A lone tryptophan, the only one in the target's sequence, sits in a loop at the site that this 79-residue minibinder is modelled to cover. The target is a putative bacterial pre-16S rRNA nuclease. All structures and binding effects described here are computed, and none is measured.

Target sequence: MERILGIDVGDKRIGVAVTDPLQITAQGVMTLKRKTRDDDLEAFRDLIARYEIKKVVAGLPLNMDGSESAQTRKTINFCQFIKKRLKIEIIYIDERLTSSWSEKVLIEGNVSRENRKDYIDMLAAQMILQSYMDRAVK

Starting binder: MSKEEKFDKKVLKPFRKANKKQLRKAKELLKERGMSLKELFKIMKKDSKENEKFNPDNAKAIKKNMKEYKEVVDEVEKE

In silico complex, binder last:
Amino acid sequence: MERILGIDVGDKRIGVAVTDPLQITAQGVMTLKRKTRDDDLEAFRDLIARYEIKKVVAGLPLNMDGSESAQTRKTINFCQFIKKRLKIEIIYIDERLTSSWSEKVLIEGNVSRENRKDYIDMLAAQMILQSYMDRAVK
Amino acid sequence: MSKEEKFDKKVLKPFRKANKKQLRKAKELLKERGMSLKELFKIMKKDSKENEKFNPDNAKAIKKNMKEYKEVVDEVEKE
Repeated sequence: MERILGIDVGDKRIGVAVTDPLQITAQGVMTLKRKTRDDDLEAFRDLIARYEIKKVVAGLPLNMDGSESAQTRKTINFCQFIKKRLKIEIIYIDERLTSSWSEKVLIEGNVSRENRKDYIDMLAAQMILQSYMDRAVK
Repeated sequence: MSKEEKFDKKVLKPFRKANKKQLRKAKELLKERGMSLKELFKIMKKDSKENEKFNPDNAKAIKKNMKEYKEVVDEVEKE
């Protein structure tokens, strides 16, 4: 059964969510701790094979004025790399509202635990994927 | 109050609210398909167990998220 993958690309971690089998809800499934580029690629190859993914929705971390940041370019570079190597479709979603929530959480919580950061990244990916699904179904 | 307790109170309330809104929408969509939230949750729970197997380092986070979903499903079903 085909599913849609949602991702939140960061420097150290990538949050990952997947649609449920009926494609009604988004469910966070992991946070990938990034290693080498090739290690990250193989982790995504496994995810894509496991869930039979053809489409990946990635959050695009734009500046609040809509311009590209360094993080925007890093996200696009990573996504284009996996697109070419794994032959999947990439769809970008403006995450300015979801990025703001994640940043508020880290600032206010003074988050120091690695497992909590992993959980937040998973939730961010879940919200990114749900945003895509909400726009696709009226 | 610990940093962990502050995080839980401030962070998860808005997320729980967003989940509730999403599940209300799902309830309406499922009604048109002749399916209940209870049936969707059974599918989600089975899927969640497989996700824990695939991603053991994230199993605690996956369980926590599913527990939050169950509570919200129960609330929305009462509506």

That tryptophan is the target's Trp101, and it touches Val11 in the binder's first helix. The second helix lies against the target's Pro21, Leu22 and Arg50, and the third against its Val29, Met30, Tyr119 and Met122. Each mutant below makes one substitution in the working design, meaning the best binder so far, and is compared with it. At first, this is the starting binder.

What is the predicted verdict on D47E?

Result: Detrimental, so the starting binder stays. Asp47, in helix 2, forms a salt bridge with the target's Arg3 and rests against its Pro21. Glutamate keeps the bridge but loses the proline contact, and the binder shifts on the target. The extra methylene probably makes the acid too long to suit both partners.

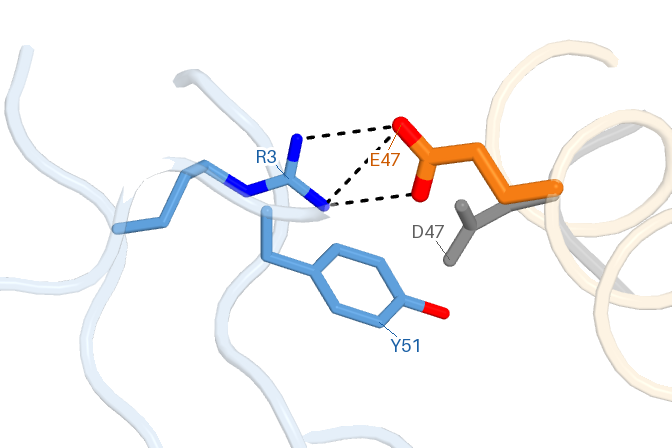
D47E near the target's Arg3 and Tyr51, with the old binder laid onto the new pose, the old side chain gray, the new one orange and target residues blue. These views use one predicted model apiece and draw its polar contacts as dashes; the discussion ignores those that don't recur across predictions.

Is the binder predicted to be worse after N51D?

Result: No, it should bind about the same, and the substitution is not kept. The binder's Asn51, in helix 2, touches the target's Val29 and hydrogen-bonds to its Tyr51. Aspartate, nearly identical in shape, preserves both interactions and adds a salt bridge to the target's Arg50. That bridge may only repay the cost of drawing a charge away from water.

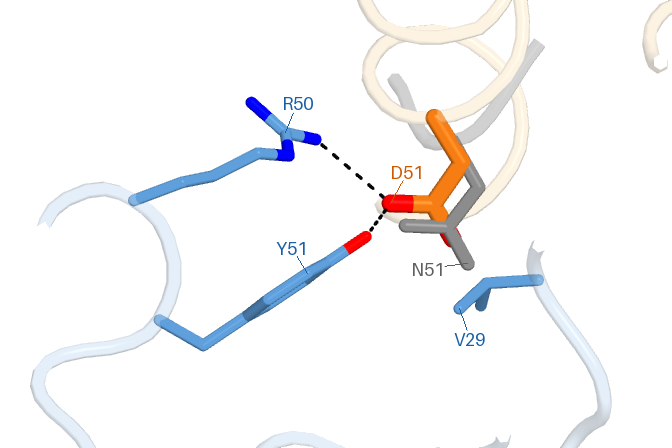
N51D beside the target's Val29, Arg50 and Tyr51.

How, is L23Y expected to change binding?

Result: It boosts predicted binding, and this mutant becomes the working design. Leu23, in helix 1, only grazes the target's Thr25, whereas tyrosine settles against it. The larger, flat ring plausibly covers surface that leucine leaves open. Contacts also rearrange farther along the helix, where the binder's Lys10 and Val11 now reach the target's Ile107, so the gain may not be wholly local.

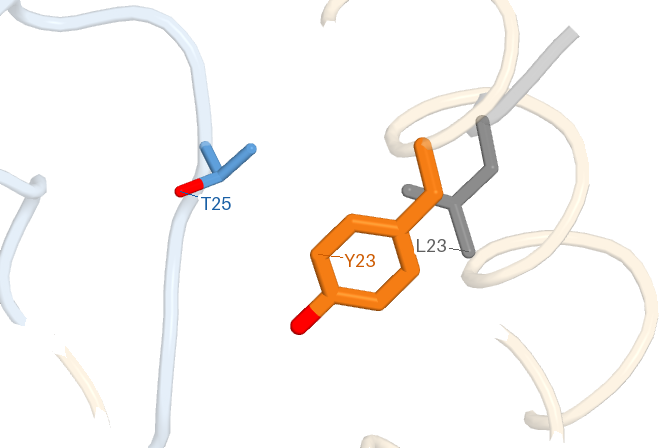
L23Y next to the target's Thr25.

Would you expect the K3E mutant to bind less or more avidly than the working design?

Result: Equally avidly, by prediction, so Lys3 stays. Near the start of helix 1, this lysine leans on the target's Asn110. Glutamate exchanges that contact for a hydrogen bond to the target's Ser112. Both partners are uncharged, which may be why reversing the charge matters so little.

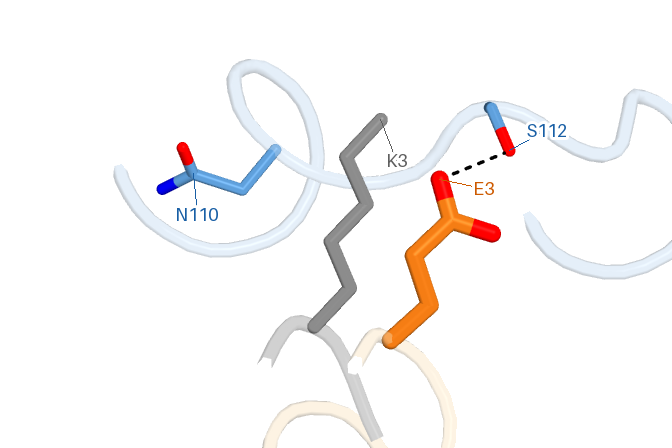
K3E with the target's Asn110 and Ser112.

What does M44Q do to the binder's computed affinity?

Result: Nothing meaningful, and the working design is unchanged. Met44, in helix 2, lies against the target's Asp20 and Gln27, and its backbone hydrogen-bonds to Gln27. Glutamine retains the backbone bond and trades the packing for a hydrogen bond to the target's Thr25. On this polar patch, the exchange appears to be an even one.

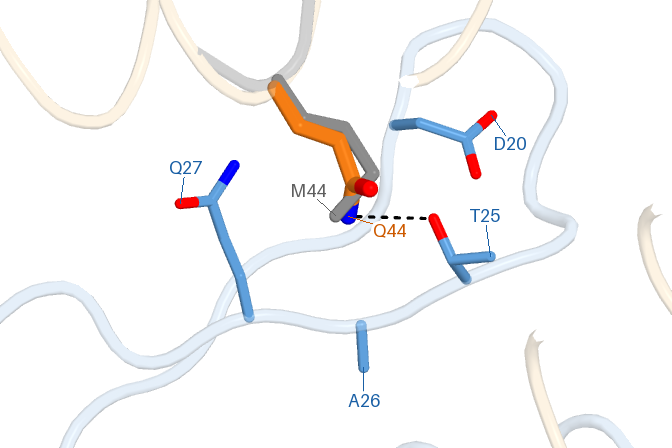
M44Q among the target's Asp20, Thr25, Ala26 and Gln27.

What verdict does the prediction give on P14Y?

Result: Neutral, so Pro14 remains. This helix 1 proline has only a glancing contact with the target's Met127. Tyrosine reaches Trp101 and hydrogen-bonds to Ser99 on the target. Meanwhile, the binder's Phe7 loses touch with the target's Arg116 and Tyr119, and Lys10 with its Ile107. Those losses may cancel what the new ring adds.

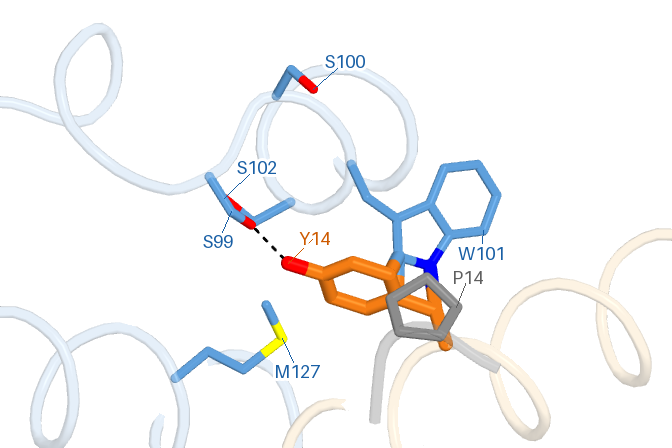
P14Y near the target's Ser99, Trp101 and Met127.

Does N51R make for a worse binder in the model?

Result: Yes, it is predicted to bind worse and is set aside. In the working design, the binder's Asn51 touches the target's Val29 and hydrogen-bonds to its Arg50 and Tyr51. Arginine keeps the valine contact but replaces those bonds with one to the target's Gln27. It also brings a positive charge close to the target's Arg3. Since the small, negative aspartate is tolerated here, repulsion and extra length are the likely problems.

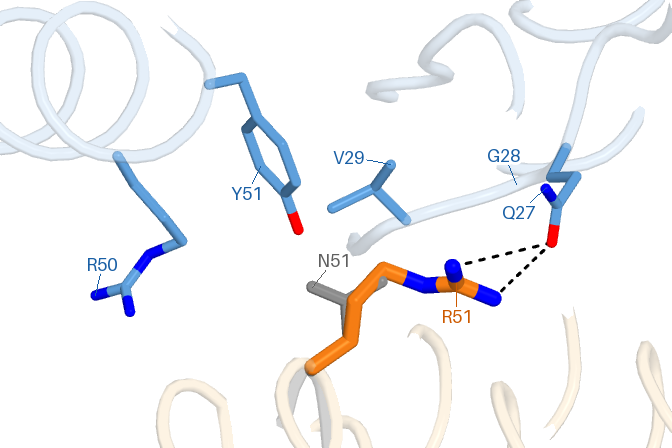
N51R with the target's Gln27, Val29, Arg50 and Tyr51.

Can you say briefly how A61N changes modelled binding?

Result: It strengthens modelled binding, and the working design now carries L23Y + A61N. Ala61, in helix 3, touches the target's Tyr119. Asparagine keeps this contact and extends to the target's Met122. No hydrogen bond appears for the new amide, so a modestly better fit is the more likely benefit. Elsewhere, the binder's Leu40 and Ile43 come to rest on the target's Leu22, which may also help.

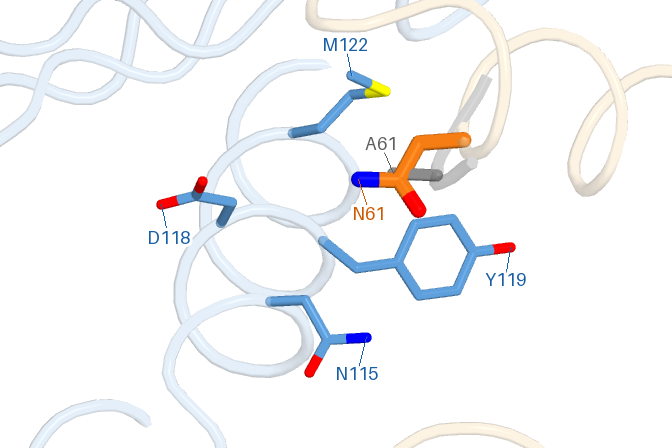
A61N beside the target's Asn115, Asp118, Tyr119 and Met122.

Is the Y69V mutant likely to hold the target less or more avidly?

Result: Less avidly, in the prediction, so Tyr69 stays. This helix 3 tyrosine lies against the target's Gln27 and Gln126, and hydrogen-bonds to Gln126 and the backbone of Gly28. Valine merely brushes Gln27. It has neither the ring's reach nor a hydroxyl, and so presumably cannot link these two stretches of the target.

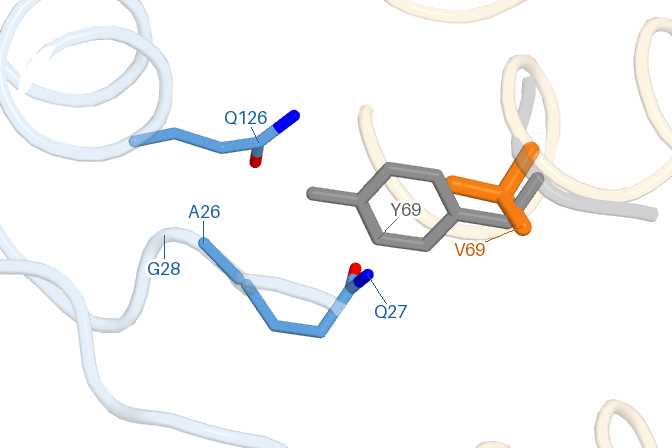
Y69V near the target's Gln27, Gly28 and Gln126.

What effect does N65V have on predicted affinity?

Result: It lowers predicted affinity and is dropped. Asn65, one turn earlier in helix 3, hydrogen-bonds to the target's Gly28 backbone and to Tyr119, against which it also rests. Valine touches the target's Tyr119 and Met122 but can make neither bond. Nonpolar contact seems a poor replacement for an amide whose partners are already in place.

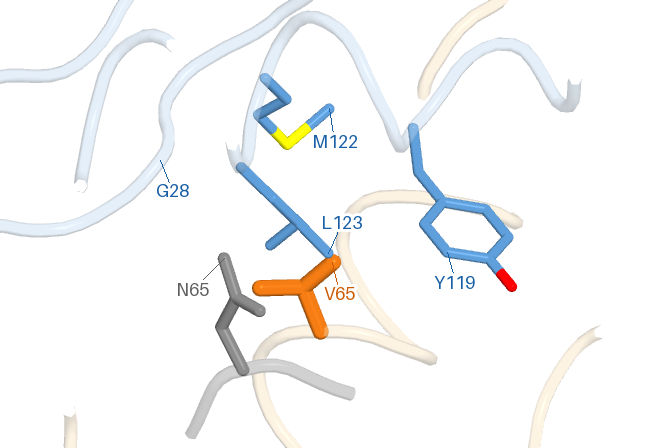
N65V among the target's Gly28, Tyr119, Met122 and Leu123.

And the computed verdict on K3P?

Result: Neutral, and it is not carried forward. The binder's Lys3 now only skims the target's Asn110 and Ser112, and proline makes a similarly faint contact with its Arg116. Proline is often tolerated in a helix's first turn, where its missing backbone NH costs little. Together with K3E, this suggests that position 3 contributes little.

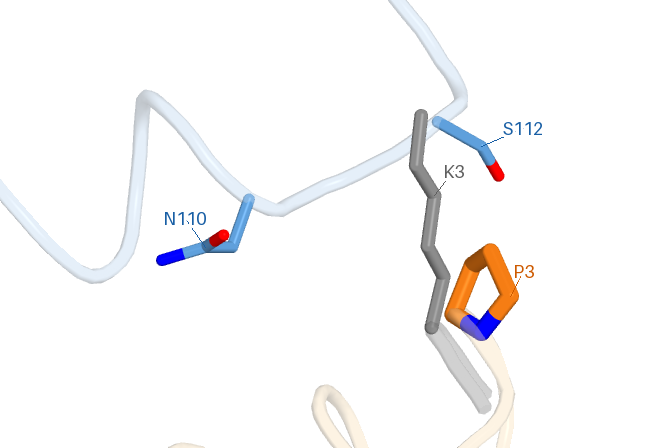
K3P near the target's Asn110 and Ser112.

Should we expect a worse binder after N65K?

Result: Yes, it is predicted to bind far worse, so Asn65 stays. Lysine presses against the target's Gly28, Tyr119 and Met122, but loses asparagine's hydrogen bonds to Gly28 and Tyr119. The binder's Phe15 and Ala18 also lose their hold on the target's Gln126 and Gln130. Valine gives up the same bonds at position 65, so lysine's larger penalty may come from fitting a long, charged side chain where it finds no acidic partner.

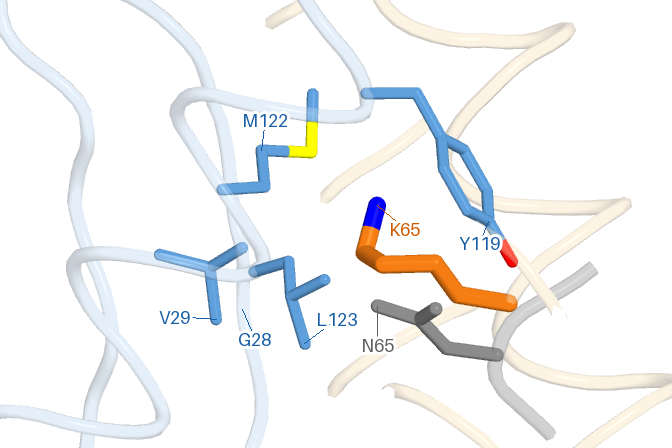
N65K with the target's Gly28, Tyr119 and Met122.

How, in short, does N61K alter predicted binding?

Result: It erodes predicted binding, and Asn61 is retained. The binder's asparagine sits against the target's Tyr119 and Met122. Lysine keeps Met122 but leaves Tyr119, gaining a hydrogen bond to the target's Asn115 and a salt bridge to its Asp118. Helix 1 also loses contacts with the target's Ile120 and Gln126. The new polar links apparently do not make up for the lost packing, so a salt bridge alone is no promise of improvement.

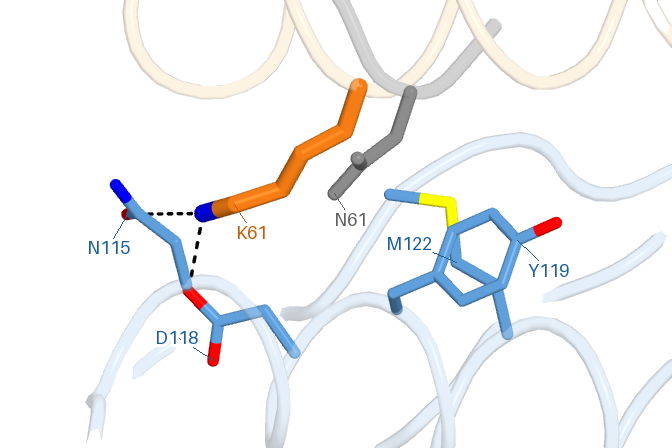
N61K beside the target's Asn115, Asp118, Tyr119 and Met122.

May I ask whether the F54W mutant should bind less or more avidly?

Result: Equally avidly in the model, so Phe54 stays. At the end of helix 2, the phenylalanine lies across the target's Asp46, Leu47 and Arg50. Tryptophan meets the very same residues. There seems to be room for the larger ring, but nothing new for it to grip.

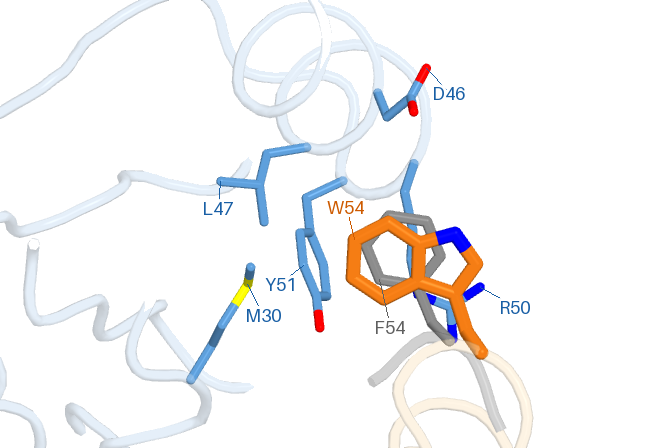
F54W against the target's Asp46, Leu47 and Arg50.

What does N55A do to the expected affinity?

Result: Predicted affinity holds steady, and the substitution is not adopted. Asn55, in the loop between helices 2 and 3, touches the target's Met30, and alanine does too. The amide makes no hydrogen bond to the target in the working design, which probably explains why it can be spared.

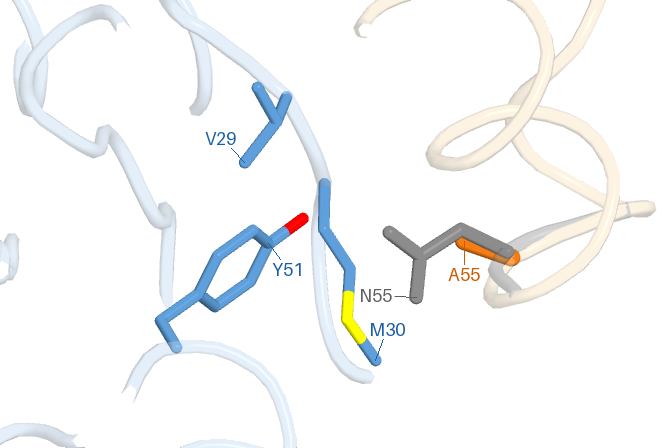
N55A next to the target's Val29, Met30 and Tyr51.

Which verdict would you predict for I43V?

Result: Neutral by computation, leaving Ile43 in place. This helix 2 residue contacts the target's Pro21 and Leu22. Valine, one carbon smaller, reaches only Pro21. It is still branched and hydrophobic, which appears to be enough while the binder's Leu40 continues to cover Leu22.

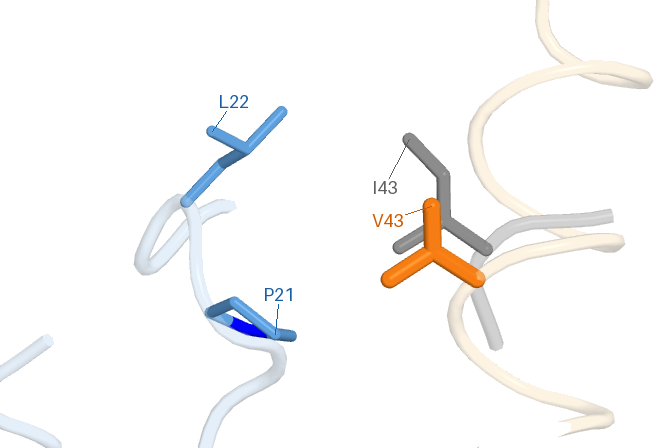
I43V beside the target's Pro21 and Leu22.

Is the modelled binder any worse after F54L?

Result: No, it is expected to bind about the same, and the working design stands. Of the three target residues under the binder's Phe54, leucine keeps Arg50 and gives up Asp46 and Leu47. With tryptophan also neutral, the position seems to accept a range of nonpolar sizes and to have no need of a ring.

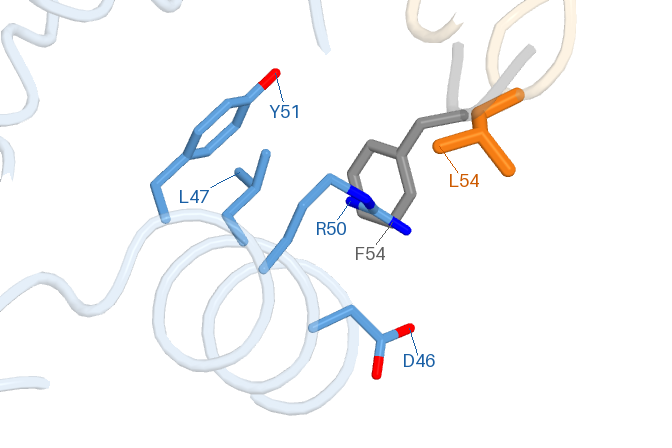
F54L with the target's Asp46, Leu47, Arg50 and Tyr51.

Can you sum up how L40N changes computed binding?

Result: It weakens computed binding greatly and is discarded. Leu40, in helix 2, rests on the target's Leu22. Asparagine gives up that contact and hydrogen-bonds to the target's Asp20 and Thr25, while helix 1 loses contacts with its Ile107 and Gln126. The Leu22 contact also disappears with F54L at no clear cost, so its loss alone cannot explain the drop. More plausibly, a polar amide is ill suited among the nonpolar side chains around this loop, and may disturb the binder's own packing.

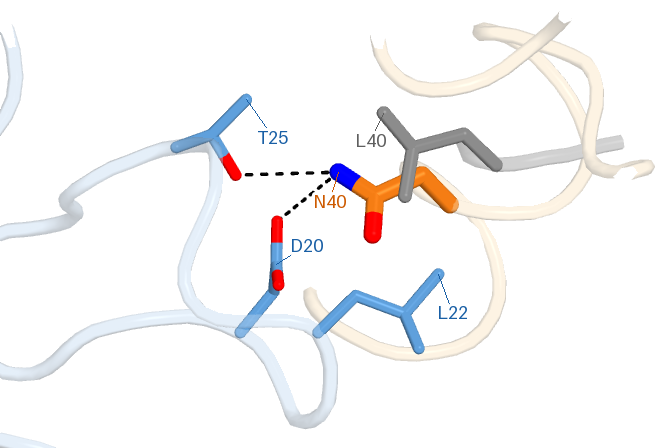
L40N near the target's Asp20, Leu22 and Thr25.

Would the Y69E mutant bind less or more avidly than the working design?

Result: Less avidly, according to the prediction, so it is not kept. Glutamate hydrogen-bonds to the target's Gln27 and Gln126, but lacks the packing of the binder's Tyr69 against both and its bond to the Gly28 backbone. Since nonpolar valine also falls short, the position seems to reward the combination of a broad ring and a polar tip.

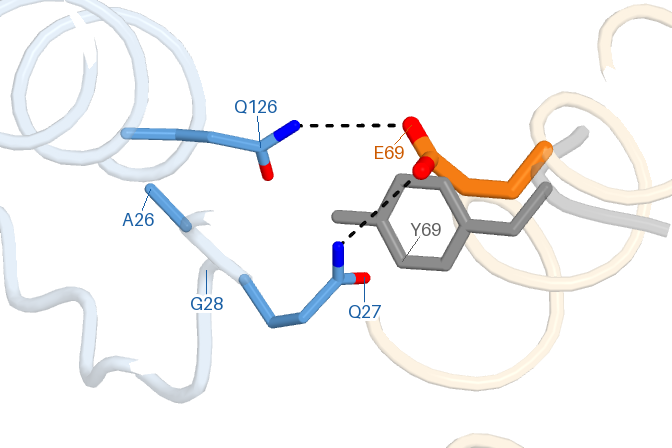
Y69E among the target's Gln27, Gly28 and Gln126.

The best design overall is L23Y + A61N. It is predicted to bind far better than the starting binder, and its interface is modelled with confidence.

Final binder: MSKEEKFDKKVLKPFRKANKKQYRKAKELLKERGMSLKELFKIMKKDSKENEKFNPDNAKNIKKNMKEYKEVVDEVEKE

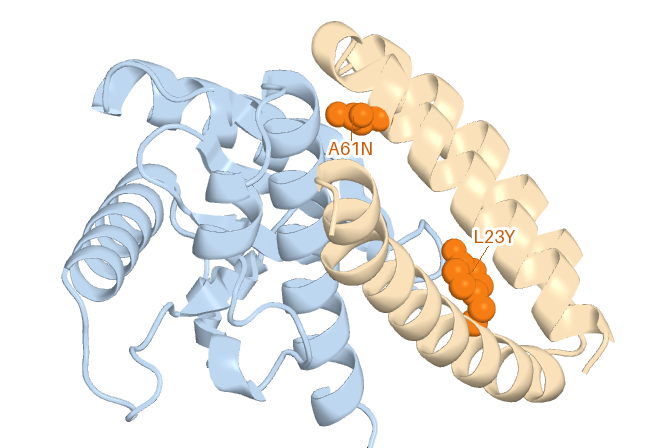
The final complex, with the target pale blue, the binder pale orange and the side chains that differ from the start as orange spheres.

What, then, does this target want from a binder? In helix 3, the predictions favor compact asparagines at 61 and 65, the first against the target's Tyr119 and Met122, the second hydrogen-bonded to its Tyr119 and Gly28 backbone. They also favor Tyr69 spanning the target's Gln27 and Gln126. Around the target's loop from Pro21 to Thr25, they favor the binder's Tyr23 ring and hydrophobic Leu40, with the short acid Asp47 paired to the target's Arg3. Position 51 suits a small polar residue, either neutral or acidic.

In helix 1, Phe7, Val11 and Phe15 cover a nonpolar surface that includes the target's Trp101, Ile120 and Leu123, although no mutant tests them directly. Binder positions 3, 14, 43, 44, 54 and 55 accept the substitutions tried with little predicted change.

The predictions argue against long, positive side chains at binder positions 51, 61 and 65, a longer acid at 47 and a polar amide at 40. They also disfavor valine at 65, and valine or glutamate at 69. Above all, they favor side chains that fit the existing surface over ones that buy a new hydrogen bond or salt bridge at the expense of that fit.